Fitting a minibinder to a UbiC transcription regulator-associated domain

A phenylalanine on one of the target's strands sat within reach of both a helix and a strand of the starting binder. The target was a UbiC transcription regulator-associated domain-containing protein from Bacilli, and the binder had 70 residues. No experiment backs the structures or binding outcomes described here; all are predictions.

Target: MAEKTVTTVHEFGLIKPDQYIQSQLKIDEQTDVWKVIRSRNISGEEVILDKDYFLQKHVEVLSKDICEGSIYEYIEGELGVSISYAQKEFVVEPCTEEDAKYLDLKGFDHVVVVKNYVFLEDTSLFQYTESRHRLDRFRFVDFARRKKRTEPRLCPFQVLEKRGYTQRQNLDLQEEK

Starting binder: MIFEEYYFEVDAEDEDLYEELKNELINDLVKELIELIIQTGKNYSLRVQEGLYKDGDTDKYGVRIELVEN

The predicted pose of the binder on its target:
Amino acid sequence: MAEKTVTTVHEFGLIKPDQYIQSQLKIDEQTDVWKVIRSRNISGEEVILDKDYFLQKHVEVLSKDICEGSIYEYIEGELGVSISYAQKEFVVEPCTEEDAKYLDLKGFDHVVVVKNYVFLEDTSLFQYTESRHRLDRFRFVDFARRKKRTEPRLCPFQVLEKRGYTQRQNLDLQEEK
Amino acid sequence: MIFEEYYFEVDAEDEDLYEELKNELINDLVKELIELIIQTGKNYSLRVQEGLYKDGDTDKYGVRIELVEN
Repeated sequence: MAEKTVTTVHEFGLIKPDQYIQSQLKIDEQTDVWKVIRSRNISGEEVILDKDYFLQKHVEVLSKDICEGSIYEYIEGELGVSISYAQKEFVVEPCTEEDAKYLDLKGFDHVVVVKNYVFLEDTSLFQYTESRHRLDRFRFVDFARRKKRTEPRLCPFQVLEKRGYTQRQNLDLQEEK
Repeated sequence: MIFEEYYFEVDAEDEDLYEELKNELINDLVKELIELIIQTGKNYSLRVQEGLYKDGDTDKYGVRIELVEN
């Protein structure tokens, strides 16, 4: 069943990063960064706060209309920015005053925070996002490129044992310096 | 400090299976995060690293998920 989702753009603009964003994006205080703050209203309630930060040098033009749609599709599709991979961190944090300003918290005192770090093909860090969810409205769905199902052979990917390891080294090598 | 680790990989031609398994695992583990803070008062994070890589002549999607005490 599809729920009605309405996105509101509260802020967008070019900024100089504070110390927190400098740390997250591994940049200095002089680096220009696009900042976009949006909330998602699902079925009449403001339940998700999205905070997006990305390097200006790869995105010369940003507008409110673009922010009301899929910024990802704009960056990859229209701008041709080649995204290689992402790292995500999920954490439960106490609500902030900013959360209370933009969200219908309804007595919830924590949010699930999805921190997303997006890398380009040359392994440089391009984008940091926080998606802040009211606890009762968290559901993770990552987008996948659609393919017709053509009989995937399910080897039992019960490769996940209780502790989970089979091919750790290949993923780790992508991040070494 | 890493509390638990999870890893799996899937041939890249099976992208829908990869996403389904990944989404199910992440959702289950986030529920565990919420329970852990309620039960123990300690805060935990999930760190998720995923990528597309070559294994010989085969392309694979892989994901590593770490449950970490903060």

That phenylalanine was the target's Phe90. Ile26, Val30 and Leu33 of the binder's helix rested on it, while the binder's second strand paired with the target through backbone hydrogen bonds, Leu46 to Phe90 and Val48 to Lys88. Below, every residue numbered above 70 is the target's, and every mutation is the binder's. Each round modified the baseline, the best design so far.

Round 1 combined Glu50→Thr with Arg64→Lys, a predicted setback. Glu50 had formed a salt bridge with the target's Lys88, though it lay near the like-charged Asp142. Thr50 made a backbone hydrogen bond to Ala86 instead, and Lys64 had no lasting contact where arginine had sat near Arg168. Losing the bridge may have outweighed any relief from repulsion.

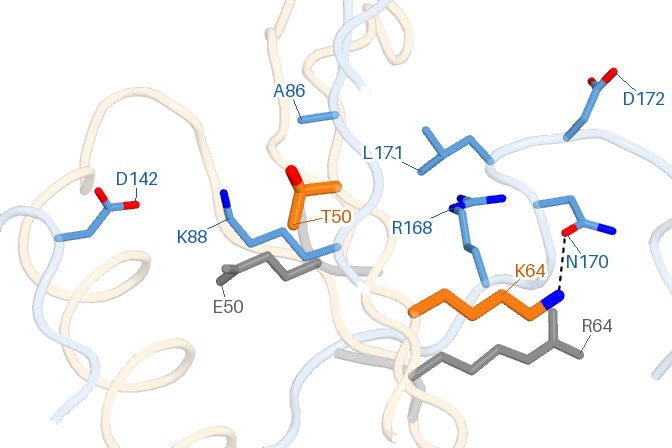
Glu50→Thr and Arg64→Lys with the target's Ala86, Lys88, Asp142 and Arg168; old side chains are gray, new ones orange and target residues blue. These views use one predicted model apiece and draw its polar contacts as dashes; the text goes by what most predictions agree on, which may be fewer bonds.

Round 2, Leu33→Phe with Tyr53→Asn, was modelled as unfavorable. The ring at 33 reached beyond Phe90 to Val91 and Val92, but the binder shifted and its Val30 lost Val112. Position 53 stayed uninvolved. The extra bulk may have disturbed neighboring packing.

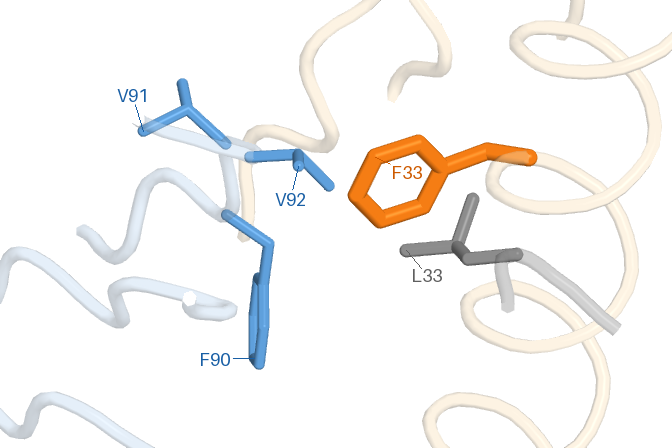
Leu33→Phe with the target's Phe90, Val91 and Val92.

Under round 3's Val30→Phe and Tyr44→Ser, predicted affinity went down sharply. Val30 had nestled among Phe90, Val112 and Phe138, whereas Tyr44 had only grazed the target. The variant could not be placed with confidence. Crowding at 30 was a plausible cause, though the loss of Tyr44 could have contributed.

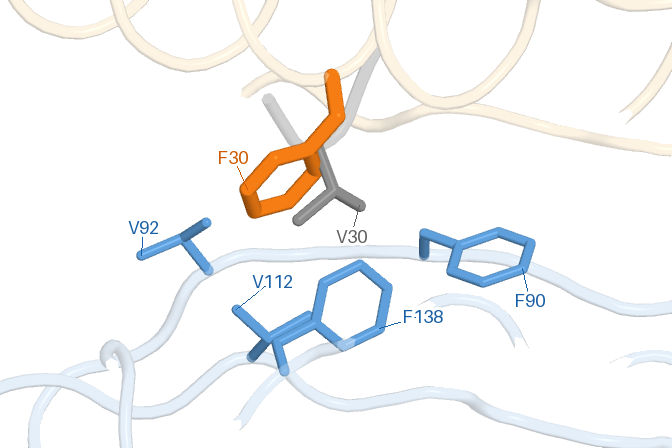
Val30→Phe with the target's Phe90, Val112 and Phe138.

With Tyr53→Trp and Arg64→Leu in round 4, computed binding persisted about unchanged. Neither new side chain held a contact, so removing the positive charge near Arg168 brought no evident benefit. The starting design remained the baseline.

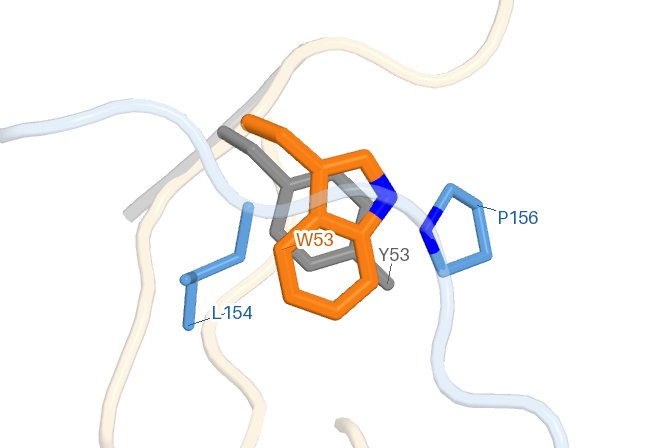
Tyr53→Trp with the target's Leu154 and Pro156, the old binder overlaid on the new pose.

In round 5, Val10→Ile and Leu29→Phe decreased the binder's predicted affinity. Both positions gained partners, Ile10 meeting Gln174 and Phe29 meeting Tyr165, but the binder's Asn23 lost its hydrogen bond to the Asp142 backbone. These contacts alone did not explain the decline.

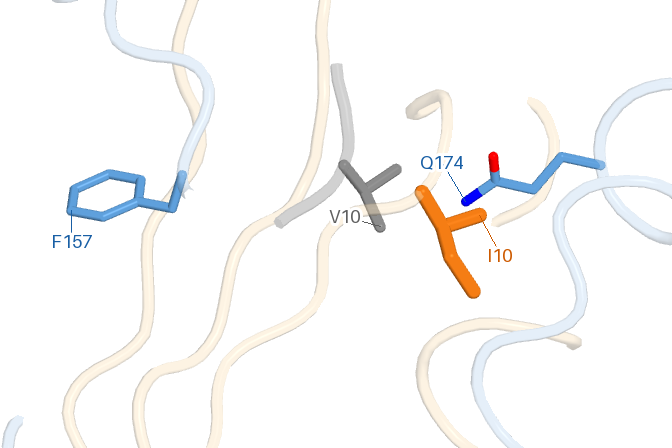
Val10→Ile with the target's Phe157 and Gln174.

Following Gly51→Tyr and Leu52→Ile in round 6, the target was expected to be bound better than by the baseline. Neither position had held a contact before. Now Ile52 lay against Lys147 and Arg149 and made backbone hydrogen bonds to Lys148 and Thr150, while Tyr51 brushed the same loop. The binder's Tyr18 also met Lys147, and Glu19 formed a salt bridge with it. Tyrosine and isoleucine both suit strands, so they may have steadied this segment for pairing with the loop. Both were carried forward.

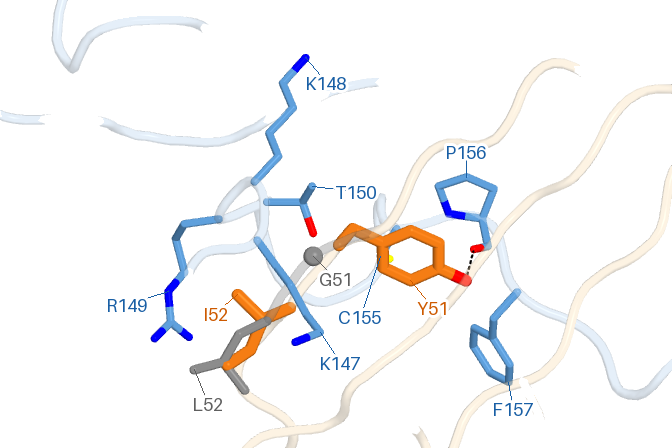
Gly51→Tyr and Leu52→Ile with the target's Lys147, Lys148, Arg149 and Thr150, the old binder overlaid on the new pose.

Round 7 paired Glu9→Lys with Leu46→Gln, and the prediction was a major setback. No reliable pose emerged. Glu9 had been peripheral, but Leu46 had both paired with Phe90 and packed against it. Glutamine could offer the same backbone bond, so its polar side chain in this hydrophobic patch was the likelier problem.

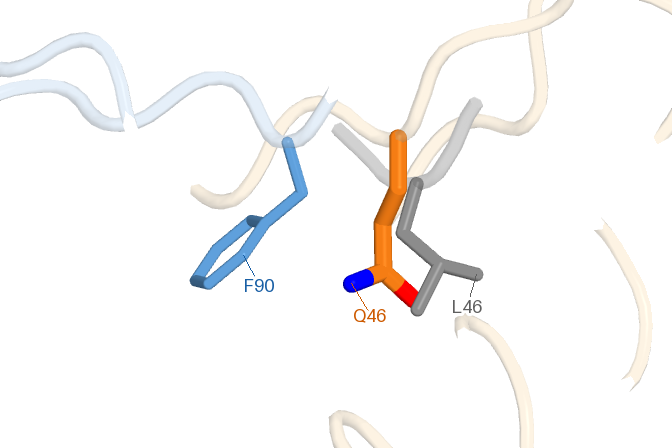
Leu46→Gln with the target's Phe90.

Round 8's Phe3→Tyr and Glu19→Ala were computed to be unfavorable. Position 3 stayed out of contact. Ala19 touched Ala144 but could not keep the salt bridge to Lys147, and the binder's Tyr18 and Ile52 also left that lysine. A weaker hold on the loop probably outweighed new contacts along the binder's first strand.

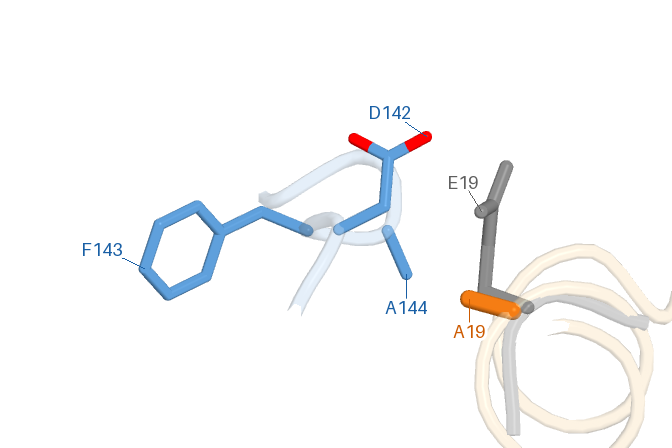
Glu19→Ala with the target's Asp142, Phe143 and Ala144, the old binder overlaid on the new pose.

Under Glu9→Leu and Glu15→Arg in round 9, modelled affinity fell steeply. Leu9 lost glutamate's faint contact with Cys155 and Pro156. Arg15 reached Ala144, where glutamate had held nothing, but Tyr18 and Glu19 lost Lys147. A positive charge may have been unwelcome beside the target's Arg145, Arg146 and Lys147.

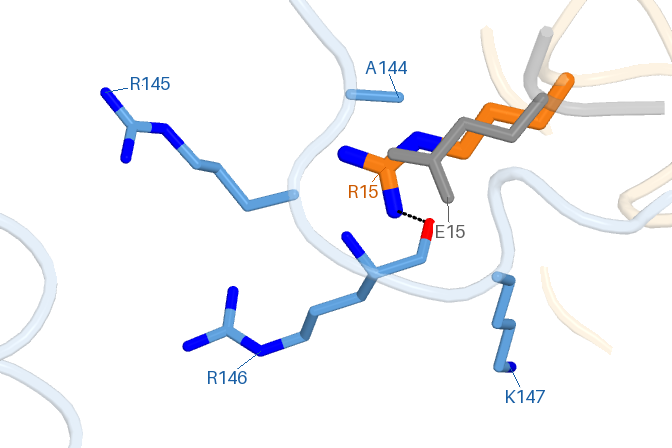
Glu15→Arg with the target's Ala144, Arg145, Arg146 and Lys147, the old binder overlaid on the new pose.

For round 10's Ile38→Leu and Tyr53→Trp variant, predicted binding improved. Leu38 reached His110, a new partner for that position. Trp53 settled on Thr150, Glu151 and Pro152, which tyrosine had only skimmed, and the binder's Tyr7 gained Pro152 and Leu154. The same tryptophan had found no partner in round 4, suggesting that its broad ring needed the loop engaged first, although Leu38 could share the credit. Both mutations entered the baseline.

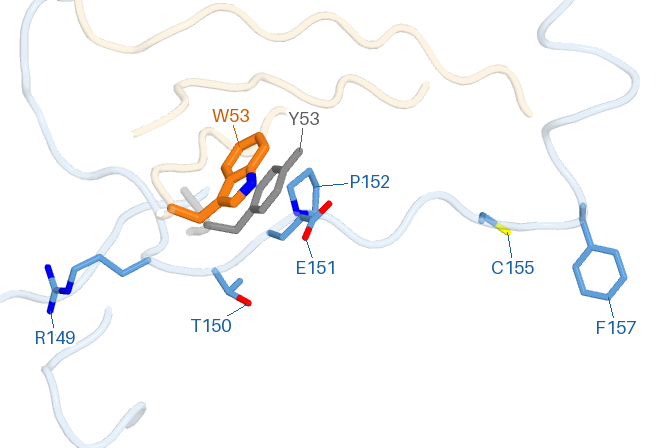
Tyr53→Trp with the target's Arg149, Thr150, Glu151 and Pro152.

In round 11, Glu4→Lys and Asn27→Arg greatly decreased computed affinity. Position 4 had no steady partner either way. Asn27 had lain against Phe140 and hydrogen-bonded to its backbone, whereas Arg27 scarcely reached Phe138, and contacts with Lys147 and Pro152 were lost elsewhere. The short amide seemed to fit where a long, charged chain could not.

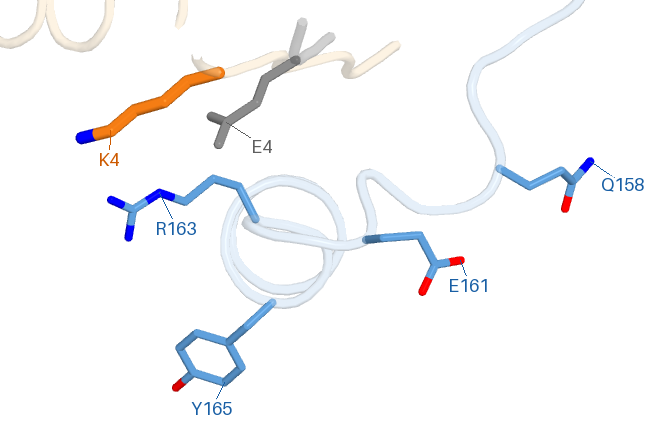
Glu4→Lys with the target's Gln158, Glu161, Arg163 and Tyr165.

Following Tyr18→Phe and Glu19→Asp in round 12, the target was predicted to be bound far worse than by the baseline. Both residues switched from Lys147 to Arg146, Phe18 packing against it and Asp19 forming a salt bridge, while Tyr7 lost Pro152. Dropping a hydroxyl and shortening an acid apparently sufficed to rearrange the hold on the loop.

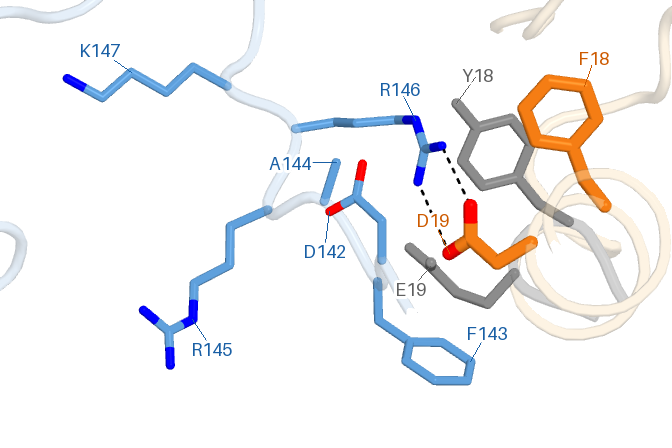
Tyr18→Phe and Glu19→Asp with the target's Phe143, Arg146 and Lys147.

Round 13 brought Tyr7→Phe and Ile37→Val, a predicted improvement. Phe7 kept Pro152 and Leu154, and Val37 kept Val92. Both contacts were nonpolar and tolerated a trimmed side chain, but the unchanged partners left the gain unexplained. This pair was carried forward.

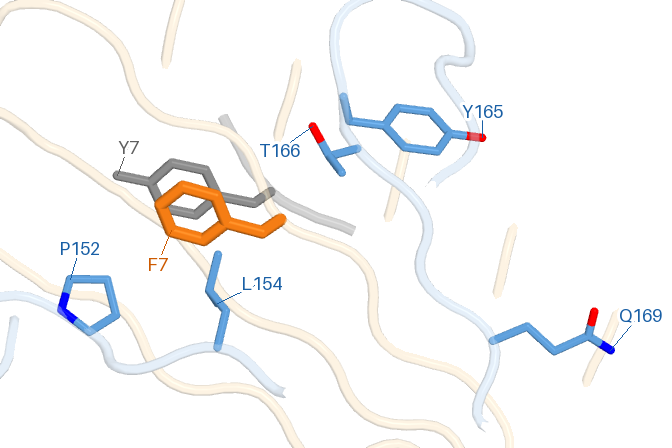
Tyr7→Phe with the target's Pro152 and Leu154.

Round 14, Glu5→Lys with Tyr6→Phe, had essentially no modelled effect. Position 5 gave up Cys155 and Phe157 for a glancing contact with Leu171, while the previously unengaged position 6 met Arg168 and Leu171. Gains and losses may have cancelled, and the baseline stood.

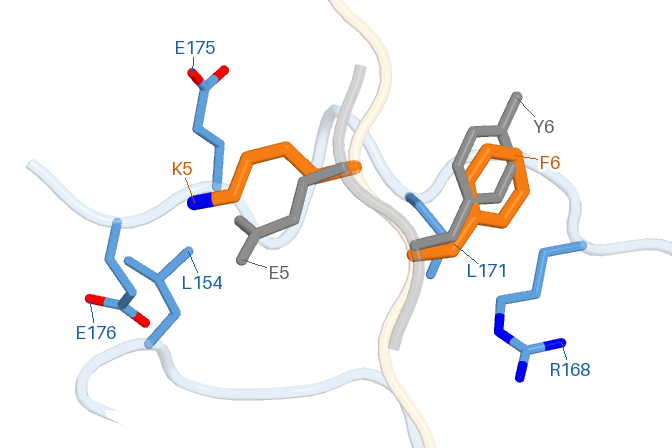
Glu5→Lys and Tyr6→Phe with the target's Arg168 and Leu171, the old binder overlaid on the new pose.

Under Phe3→Leu and Glu5→Arg in round 15, predicted affinity held about steady. Leu3 lost a marginal contact with Arg168, and Arg5 moved from Cys155 and Phe157 to Val159. Position 5 again appeared to tolerate a reversed charge.

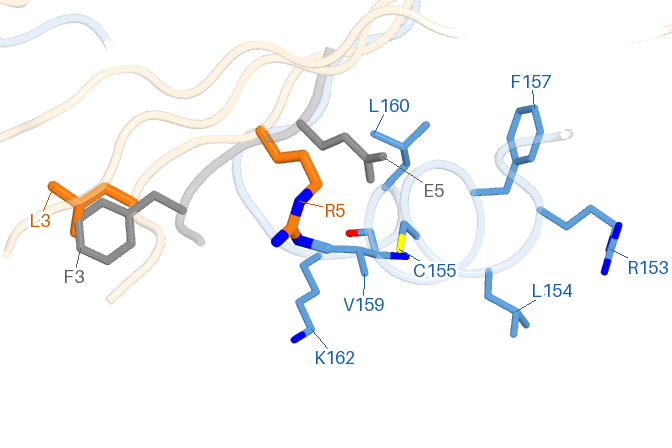
Phe3→Leu and Glu5→Arg with the target's Cys155, Phe157 and Val159.

The best design was therefore that of round 13, carrying Tyr7→Phe, Ile37→Val, Ile38→Leu, Gly51→Tyr, Leu52→Ile and Tyr53→Trp. It had a confidently modelled interface and was predicted to bind far better than the start.

Final binder: MIFEEYFFEVDAEDEDLYEELKNELINDLVKELIELVLQTGKNYSLRVQEYIWKDGDTDKYGVRIELVEN

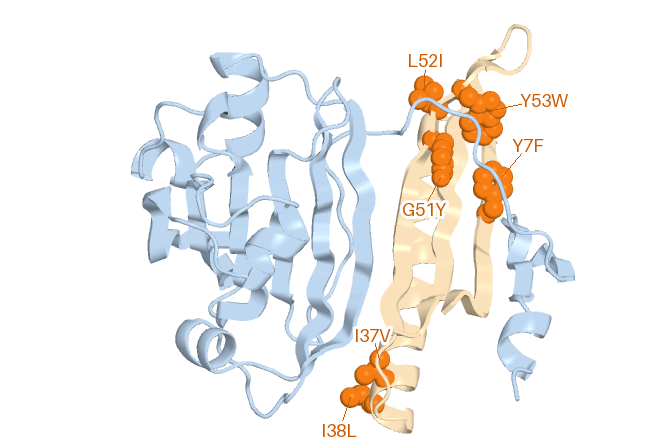
The final complex, with the target pale blue, the binder pale orange and side chains that differ from the start as orange spheres.

Because mutations came in pairs, preferences at single positions remained inferences. The predictions favored aliphatic binder residues at 26, 30, 33, 37 and 46 over the target's Phe90 and Val92 patch, with leucine at 38 beside His110. They also favored backbone pairing from 46 and 48, and a short amide at 27 for the Phe140 backbone. The target's Lys147 to Leu154 loop was best served by Tyr18, Ile52 and aromatic rings at 7, 51 and 53. Acids at 15, 19 and 50 were worth keeping, although Glu19 held no steady contact in the final model. The changes to avoid were added bulk at 30 or 33, a polar side chain at 46, arginine at 15 or 27, and anything that pulled the binder away from Lys147.